# Substitutions in a nanobody against a DUF302 protein

The target was a DUF302 domain-containing protein from Bacillota.

Target sequence: MFDYTVTSQKSFQEAIDSLKEALISIKFGVLWELDVPGKLQEKGVQYKRNFRILEVCNPQKAKEALEADIRVGYFLPCKIVVYVKDDITQIGTIRPTTMIQMFNNTALHSFAHEVEQELIKAIDMAK

Starting nanobody, numbered sequentially like the target: QVQLQESGGGLVQPGGSLRLSCAASGTSISSKVMGWYRQAPGKERELVASILDDDRTGYAESVEGRFTISRDNVKNTLYLQMNSLKPEDTAMYYCRDSRYNSWGQGTQVTVSS

Backbone model:
């Protein structure tokens, strides 16, 4: 259970729009987004696949997680990716509950589960 | 066929208020994810506010505390209440229904003294 990834019949940009609508309503701001082919081409590397990385954060949840264990910063902010494979849009994230297995901190487990469920809901609304 | 029609834009002074409406036909907006966007000249369209199927709402940082999204299921209409308007809020405003990727034609909001 490394990831939660779904397929969508929406176009690449439609899925991104729908994902952003869901995220801001659950108080996850998009801190940064990266247009991967655009950035690679800017650096002289050809890459044509539609691929977007969104770095998303609920600031209050981020603060609580960092206070519980500062090493959570290696994983923050959460990432959601949108890409097209075989003409089908994919929306996915790595599961926070998988990431926190490296920590011996029970407060992180409950918190990671909560964040994971909210990200899954946002992805499911977007698909 | 789903259709969305925005209205309620206009010219307003800084600090003023407007209420935008987005009338939906061909579908119900009850318990649906809906959003308001805006596009200023020379800029990309940006998400301003959204409302989820369970009526939770979210706002872009630039408008939080000033704008309120809501819906009236009886009138099948989405609203954007815009208070404390600033010149930077000047844009064409659009509503969207996420299920169908349906957009309205837009309504112009102009904030100037």
């Amino acid at each position: 259970m490394f990831d939660y990834t779904v397929t969508s019949q929406k176009s690449f940009q439609e899925a991104i729009d729908s994902l952003k609508e869901a995220l801001i309503s659950i108080k996850f701001g998009v801190l940064w987004e990266l247009d991967v082919p655009g950035k690679l081409q800017e650096k002289g590397v050809q890459y044509k696949r539609n691929f977007r990385i969104l770095e998303v954060c609920n600031p209050q949840k981020a603060k609580e997680a960092l206070e519980a264990d500062i090493r959570v910063g290696y994983f923050l902010p959460c990432k959601i990716v949108v890409y097209v494979k075989d003409d089908i849009t994919q929306i996915g994230t790595i599961r926070p509950t998988t990431m926190i297995q490296m920590f011996n901190n029970t407060a992180l487990h409950s918190f990671a589960h909560e964040v994971e469920q909210e990200l899954i809901k946002a992805i499911d609304m977007a698909k | 066929q789903v259709q969305l029609q925005e209205s309620g834009g206009g010219l307003v002074q800084p600090g003023g208020s407007l209420r935008l409406s987005c009338a939906a036909s061909g579908t119900s907006i009850s318990s649906k994810v809906m959003g308001w966007y805006r596009q200023a000249p020379g800029k990309e369209r940006e998400l301003v506010a959204s409302i989820l199927d369970d009526d939770r709402t979210g706002y872009a940082e630039s408008v939080e505390g000033r704008f309120t999204i809501s819906r009236d299921n009886v009138k099948n209409t989405l609203y954007l209440q815009m208070n404390s308007l600033k010149p930077e809020d000047t844009a064409m405003y659009y509503c969207r229904d996420s299920r169908y990727n349906s957009w309205g034609q837009g309504t112009q909001v102009t904030v100037s003294s």

All structures and binding effects described here were predicted by computation, and none was measured.

## Arg56→Phe, Gly58→Ser and Ser98→Leu

This design was a poorer predicted binder than the starting nanobody, which remained the working design. In CDR2, Arg56 had sat near the like-charged target Lys121, and the Gly58 backbone had hydrogen-bonded to target Ser25. In CDR3, Ser98 had hydrogen-bonded to target Glu21, which a leucine side chain cannot do. The variant could not be placed reliably, so its own contacts were unknown.

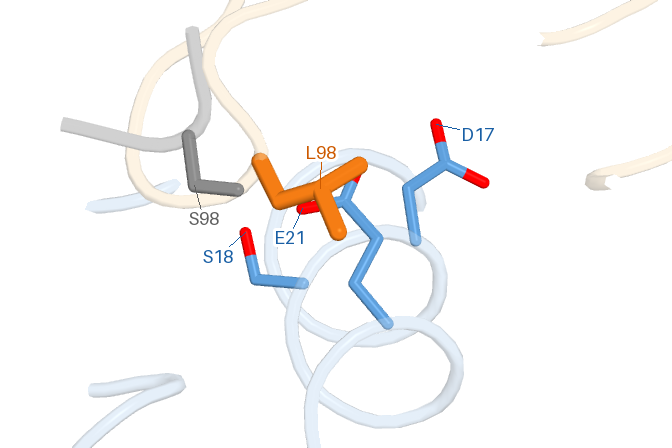
Ser98→Leu overlaid on the earlier pose near target Asp17, Ser18 and Glu21, with the old side chain gray, the new one orange and target residues blue. These views use one predicted model apiece and draw its polar contacts as dashes; some don't hold up in repeat predictions, and the text doesn't count them.

## Val33→Met, Ser50→Met and Arg56→Gly

These substitutions were predicted to weaken binding, and no dependable pose emerged. Val33 in CDR1 had only grazed the target, but Ser50 in CDR2 had hydrogen-bonded to target Ser25 and the Glu21 backbone. Methionine, longer and lacking a hydroxyl, may have fitted poorly there.

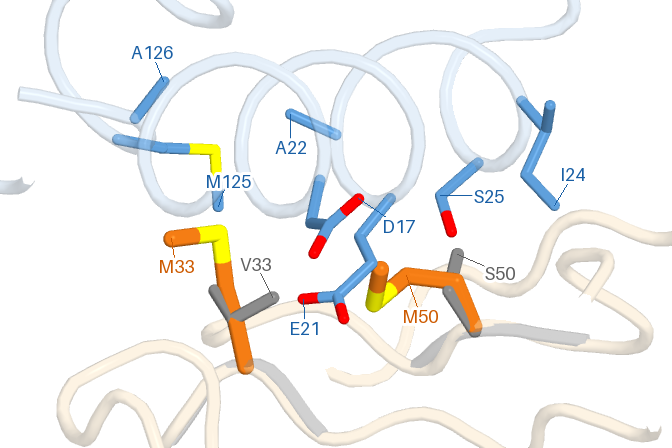
Ser50→Met and Val33→Met overlaid on the earlier pose near target Glu21, Ser25 and Met125.

## Gly35→Ala and Arg99→Lys

The pair scored above the starting nanobody and became the working design. Gly35 in CDR1 had hardly reached target Glu21, whereas alanine packed against it, perhaps filling a small gap with its methyl group. Neither residue at CDR3 position 99 made a lasting contact. The gain came although binder Arg96 lost its hydrogen bond to the target Glu14 backbone.

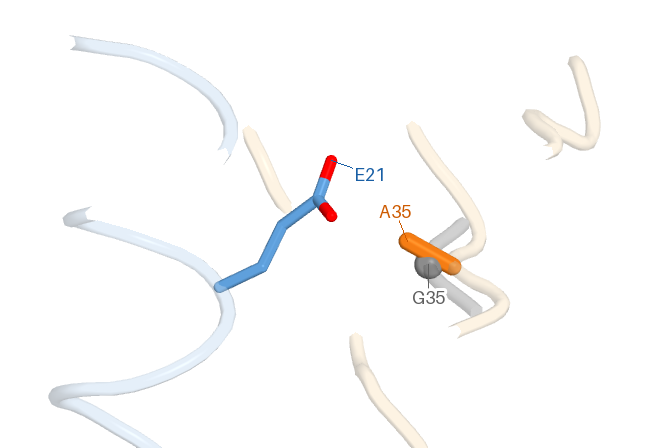
Gly35→Ala beside target Glu21.

## Ala35→Gly and Asp54→Asn

Predicted binding was weaker, so Ala35 stayed. Restoring glycine gave up the packing on target Glu21, while CDR2 position 54 had no consistent contact before or after. Binder Arg56 gained contacts with target Ser25 and Ile26, but the binder's Ser50 backbone lost its bond to Ser25.

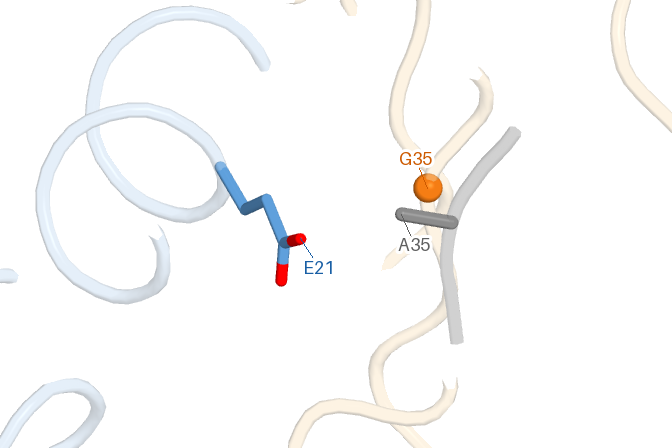
Ala35→Gly beside target Glu21.

## Ala35→Gly and Arg56→Leu

This combination scored about level with the working design and was not adopted. Glycine again lost the Glu21 packing, and binder hydrogen bonds were lost at Ser50, Thr57 and Asn101 while one returned at Arg96. Leu56 packed on target Ser25 and removed a positive charge near target Lys121, which may have offset the losses.

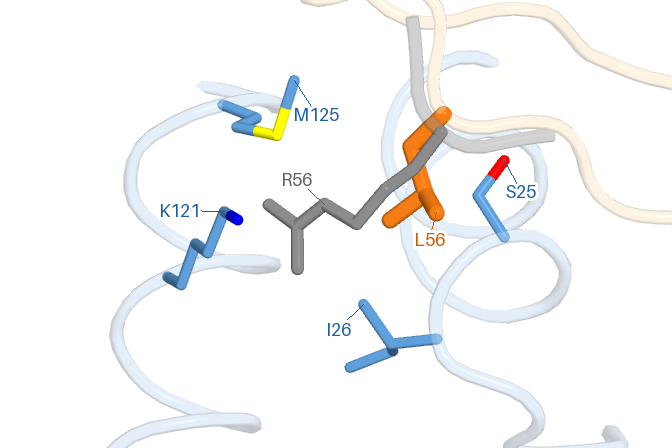
Arg56→Leu among target Ser25, Ile26, Lys121 and Met125.

## Gly58→Trp and Ser98→His

This design was a much poorer predicted binder, with no trustworthy pose. Rings replaced small residues that had hydrogen-bonded to target Ser25 and Glu21, respectively. Crowding at either site was plausible.

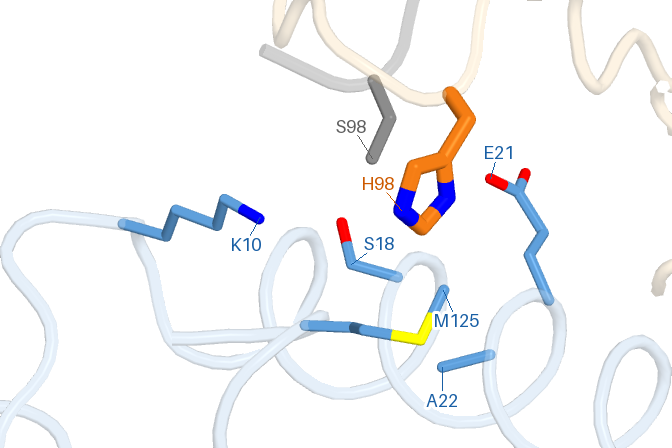
Ser98→His near target Lys10, Ser18 and Glu21.

## Arg56→Thr and Ser98→His

Predicted binding was far weaker, and the binder's placement was uncertain. Threonine removed both the packing and the charge repulsion between Arg56 and target Lys121. The recurrence of His98 suggested that histidine was a poor replacement for the serine bonded to target Glu21, though it was never tried alone.

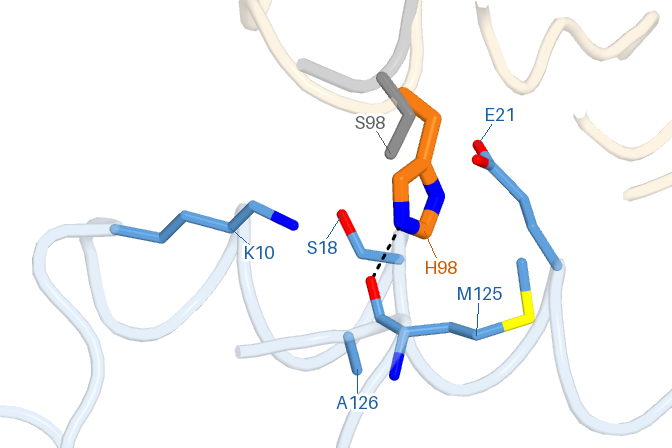
Ser98→His near target Ser18, Glu21 and Met125.

## Val33→Asn and Arg96→Asn

The two asparagines were predicted to weaken binding greatly. Val33 had packed on target Glu21, and Arg96 in CDR3 had formed a salt bridge with it. Both contacts were put at risk, but without a reliable pose the cause remained open.

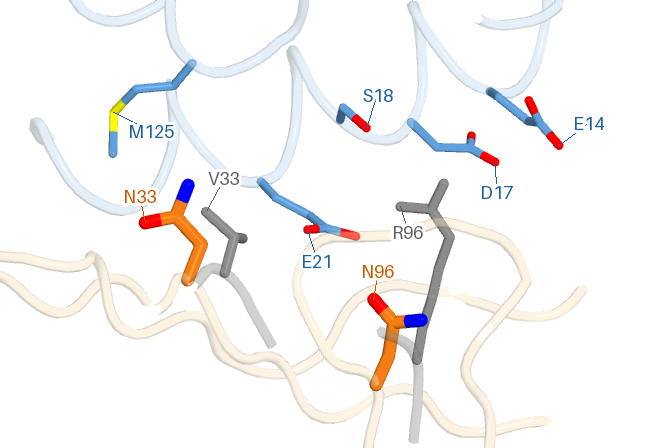
Arg96→Asn and Val33→Asn near target Glu14, Ser18 and Glu21.

## Leu52→Val and Arg96→Ser

Predicted binding was essentially unchanged, and the working design stood. In CDR2, valine preserved leucine's packing on target Ser25 and Met125. Ser96 only brushed target Glu21, so the salt bridge was apparently dispensable here, and its loss alone was an unlikely explanation for the preceding result.

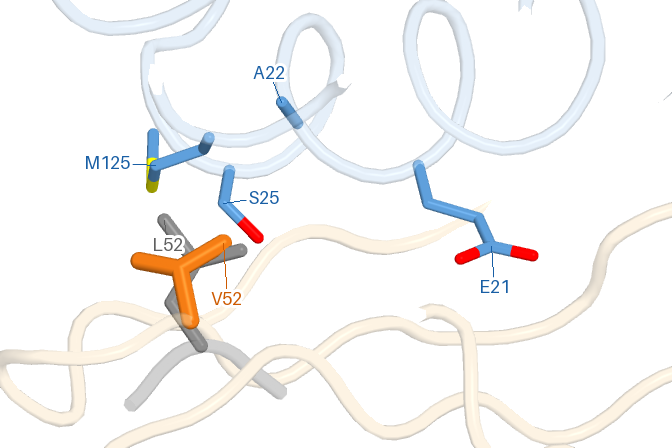
Leu52→Val near target Ala22, Ser25 and Met125.

## Arg96→Glu and Ser98→Lys

This design scored far below the working design and had no credible pose. Both original residues had bonded to target Glu21. Glutamate at 96 would turn attraction into repulsion, and lysine at 98, though suitably charged, may have been too long.

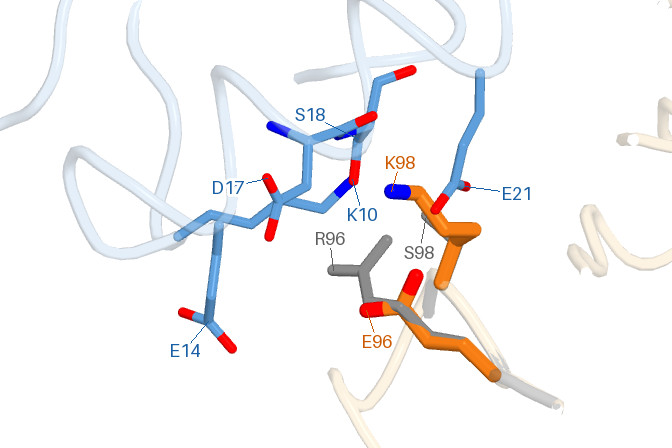
Ser98→Lys and Arg96→Glu overlaid on the earlier pose near target Glu14, Asp17 and Glu21.

## Val33→Gln and Leu52→Tyr

Together these made a much better predicted binder, which became the working design. Valine had simply packed on target Glu21. Glutamine hydrogen-bonded to it and to the backbones of target Ser18 and Ala22, while packing on Glu21, Ala22 and Met125.

Tyr52 kept leucine's contacts, extended the packing to target Ala22, Ile26 and Lys121, and hydrogen-bonded to the target Ala122 backbone. Both new side chains probably suited this helical surface because they combined reach with a polar tip, although their contributions could not be separated. Elsewhere in the binder, Asp53 gained packing on Met125, Arg96 regained its Glu14 bond, and Gly58 lost its Ser25 bond.

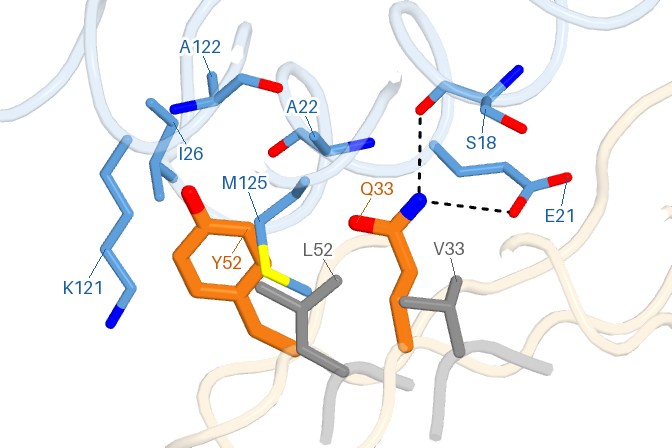
Leu52→Tyr and Val33→Gln among target Ser18, Glu21, Ala22, Ile26, Ala122 and Met125.

## Tyr59→Leu, Arg96→Asn and Ser98→Gly

These substitutions were predicted to weaken binding sharply, leaving the pose unresolved. Tyr59 in CDR2 had only skimmed target Ile24. The likelier cost lay in CDR3, where Arg96 had bonded to target Glu14, Ser18 and Glu21, and where glycine removed the Ser98 hydroxyl.

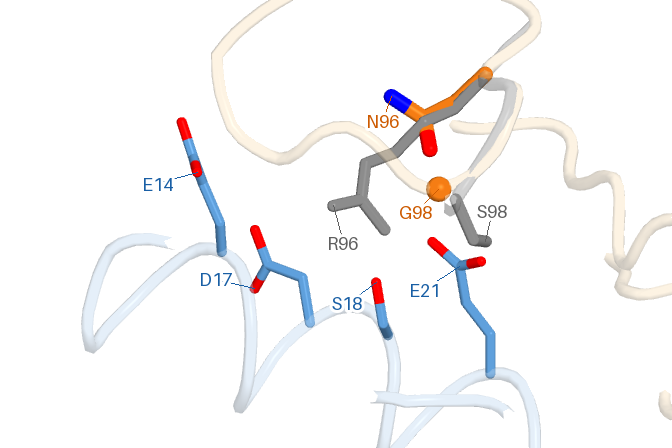
Arg96→Asn and Ser98→Gly overlaid on the earlier pose near target Glu14, Ser18 and Glu21.

## Ser30→Arg, Lys32→Arg and Asn101→Gly

Predicted binding was stronger, and all three substitutions entered the working design. CDR1 positions 30 and 32 made no persistent contact before or after. Gly101 in CDR3 gave up asparagine's hydrogen bond and packing with target Glu14, and binder Gln33 lost its bond to Glu21. However, the backbones of binder Ser98 and Lys99 gained hydrogen bonds to target Lys10. Glycine may have let the loop settle differently, but the contacts explained the gain only in part.

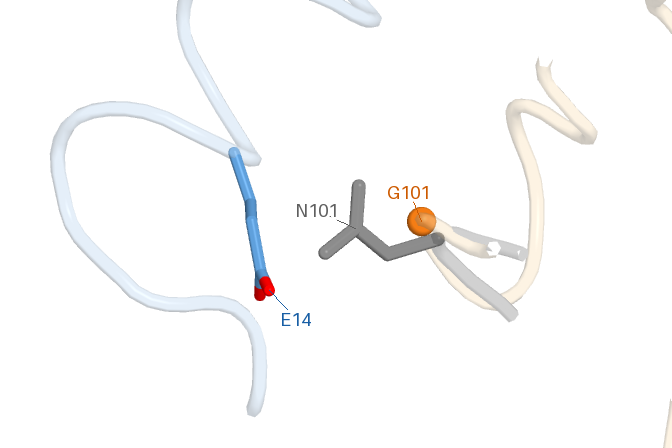
Asn101→Gly beside target Glu14.

## Ile51→Pro and Gly58→Glu

The result was a far poorer predicted binder that could not be positioned with confidence. Both CDR2 residues had touched the target only lightly, around Ser25. Proline may have distorted the backbone between binder Ser50 and Tyr52, or glutamate may have lacked room.

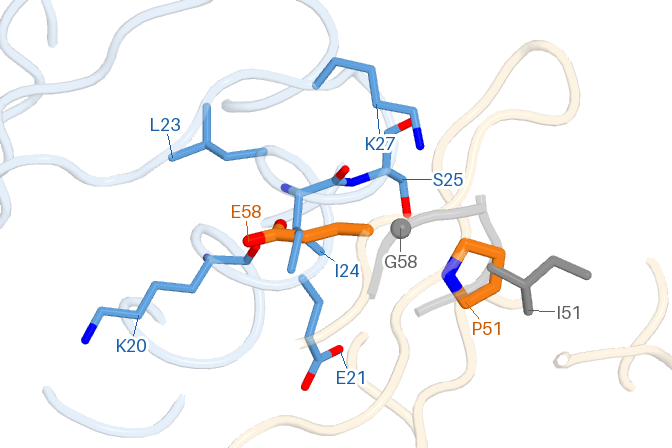
Gly58→Glu and Ile51→Pro overlaid on the earlier pose near target Ile24, Ser25 and Lys27.

## Ile51→Trp and Tyr52→Trp

The tryptophan pair scored well below the working design. Trp51, like isoleucine, scarcely met target Ser25. Trp52 kept tyrosine's packing and added target Ala122, yet binder Gln33 lost its bonds to the Ser18 and Ala22 backbones, and the binder's Ser50 backbone lost its bond to Ser25. The extra bulk apparently disturbed neighboring hydrogen bonds.

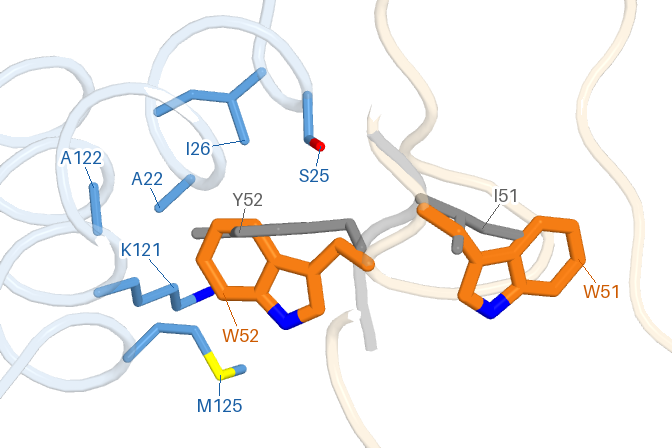
Tyr52→Trp and Ile51→Trp near target Ala22, Ser25, Ala122 and Met125.

## Asp53→Leu, Gly58→Ser and Ser98→Phe

Predicted binding was much weaker, with no reliable model of the complex. Asp53 in CDR2 had formed a salt bridge with target Lys121, and Ser98 had bonded to target Lys10, Ser18 and Glu21. Nonpolar side chains could replace neither the charge nor the hydroxyl, and the role of Ser58 was unclear.

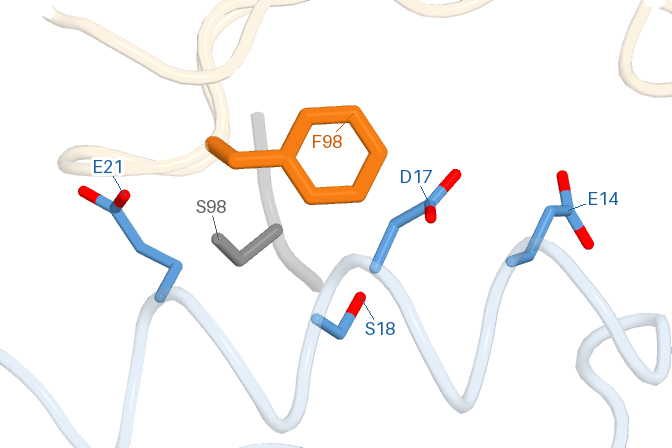
Ser98→Phe near target Glu14, Asp17, Ser18 and Glu21.

## Asp53→Met and Lys99→Trp

This design also scored far below the working design, and its pose was doubtful. Methionine might have kept aspartate's packing on target Met125, but not its salt bridge with Lys121. Lys99 had bonded to target Lys10 through its backbone, so any harm from tryptophan may have come through loop shape.

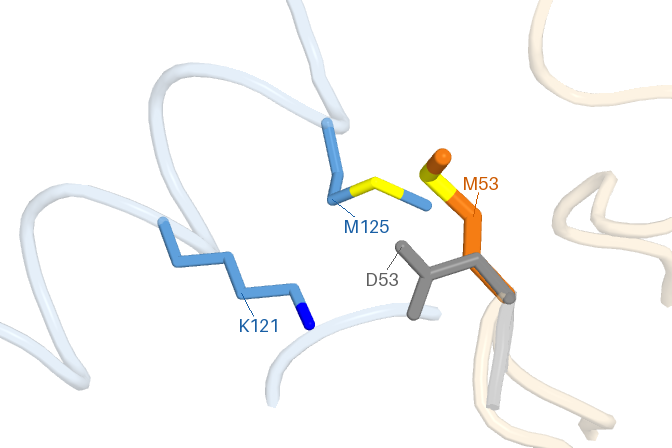
Asp53→Met overlaid on the earlier pose near target Lys121 and Met125.

## Ser50→Trp and Ser98→Asp

Replacing these serines was predicted to weaken binding severely, and no convincing pose was found. Tryptophan probably overfilled the space where Ser50 had met target Glu21 and Ser25. Aspartate at 98 would have set a negative charge beside Glu21.

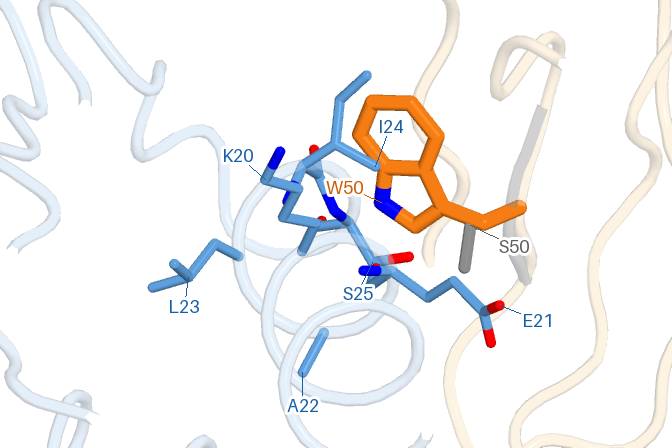
Ser50→Trp overlaid on the earlier pose near target Glu21, Ile24 and Ser25.

## Tyr52→Glu and Ser98→Ala

This pair gave a much poorer predicted binder of uncertain placement and was not kept. Glutamate put a charge where tyrosine had covered a largely nonpolar patch, including target Ala22, Ile26 and Met125. Alanine, though small, lacked the hydroxyl for bonding to target Glu21.

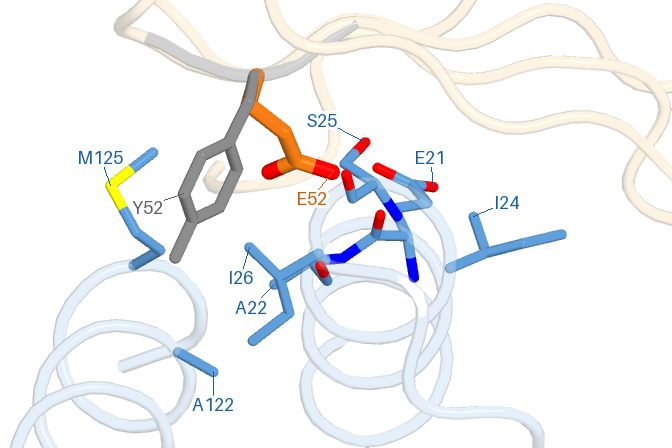
Tyr52→Glu overlaid on the earlier pose near target Ala22, Ile26 and Met125.

## The final design and what the target favors

The best design carried Ser30→Arg, Lys32→Arg, Val33→Gln, Gly35→Ala, Leu52→Tyr, Arg99→Lys and Asn101→Gly. It was a far better predicted binder than the starting nanobody, with a confidently modelled interface.

Final sequence: QVQLQESGGGLVQPGGSLRLSCAASGTSIRSRQMAWYRQAPGKERELVASIYDDDRTGYAESVEGRFTISRDNVKNTLYLQMNSLKPEDTAMYYCRDSKYGSWGQGTQVTVSS

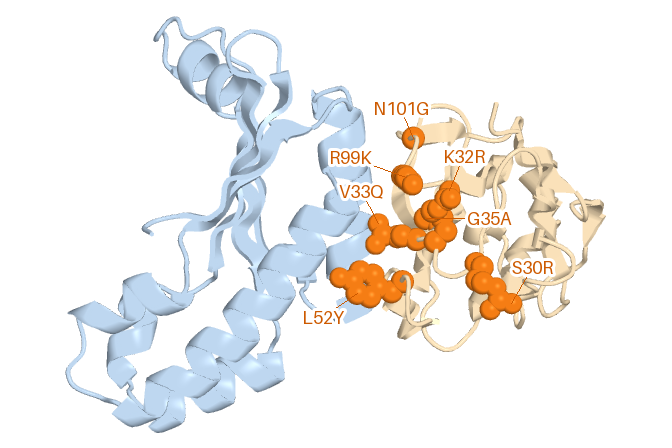
The final complex, with the target pale blue, the binder pale orange and substituted side chains as orange spheres.

The predictions favored surrounding target Glu21 with close packing and hydrogen-bond donors, supplied by binder Ala35, framework Tyr37 and Leu47, Ser50, Arg96 and Ser98. Beside that site, they favored glutamine at 33 to reach the target helix backbone and tyrosine at 52 to cover the patch around Ala22, Ile26 and Met125. At the edges, binder Asp53 paired with target Lys121 and Arg56 with Glu118, while the binder backbone met target Lys10 and Lys27.

The predictions disfavored larger residues at binder positions 50 and 58, tryptophans at 51 and 52 together, nonpolar residues at 53, and acidic residues at 52, 96 or 98. Every design that replaced Ser98 scored lower, whereas Arg96 proved replaceable in one setting. Because substitutions always came in groups, these preferences remain inferences, but they pointed toward keeping small residues at the tight sites and adding reach at 33 and 52.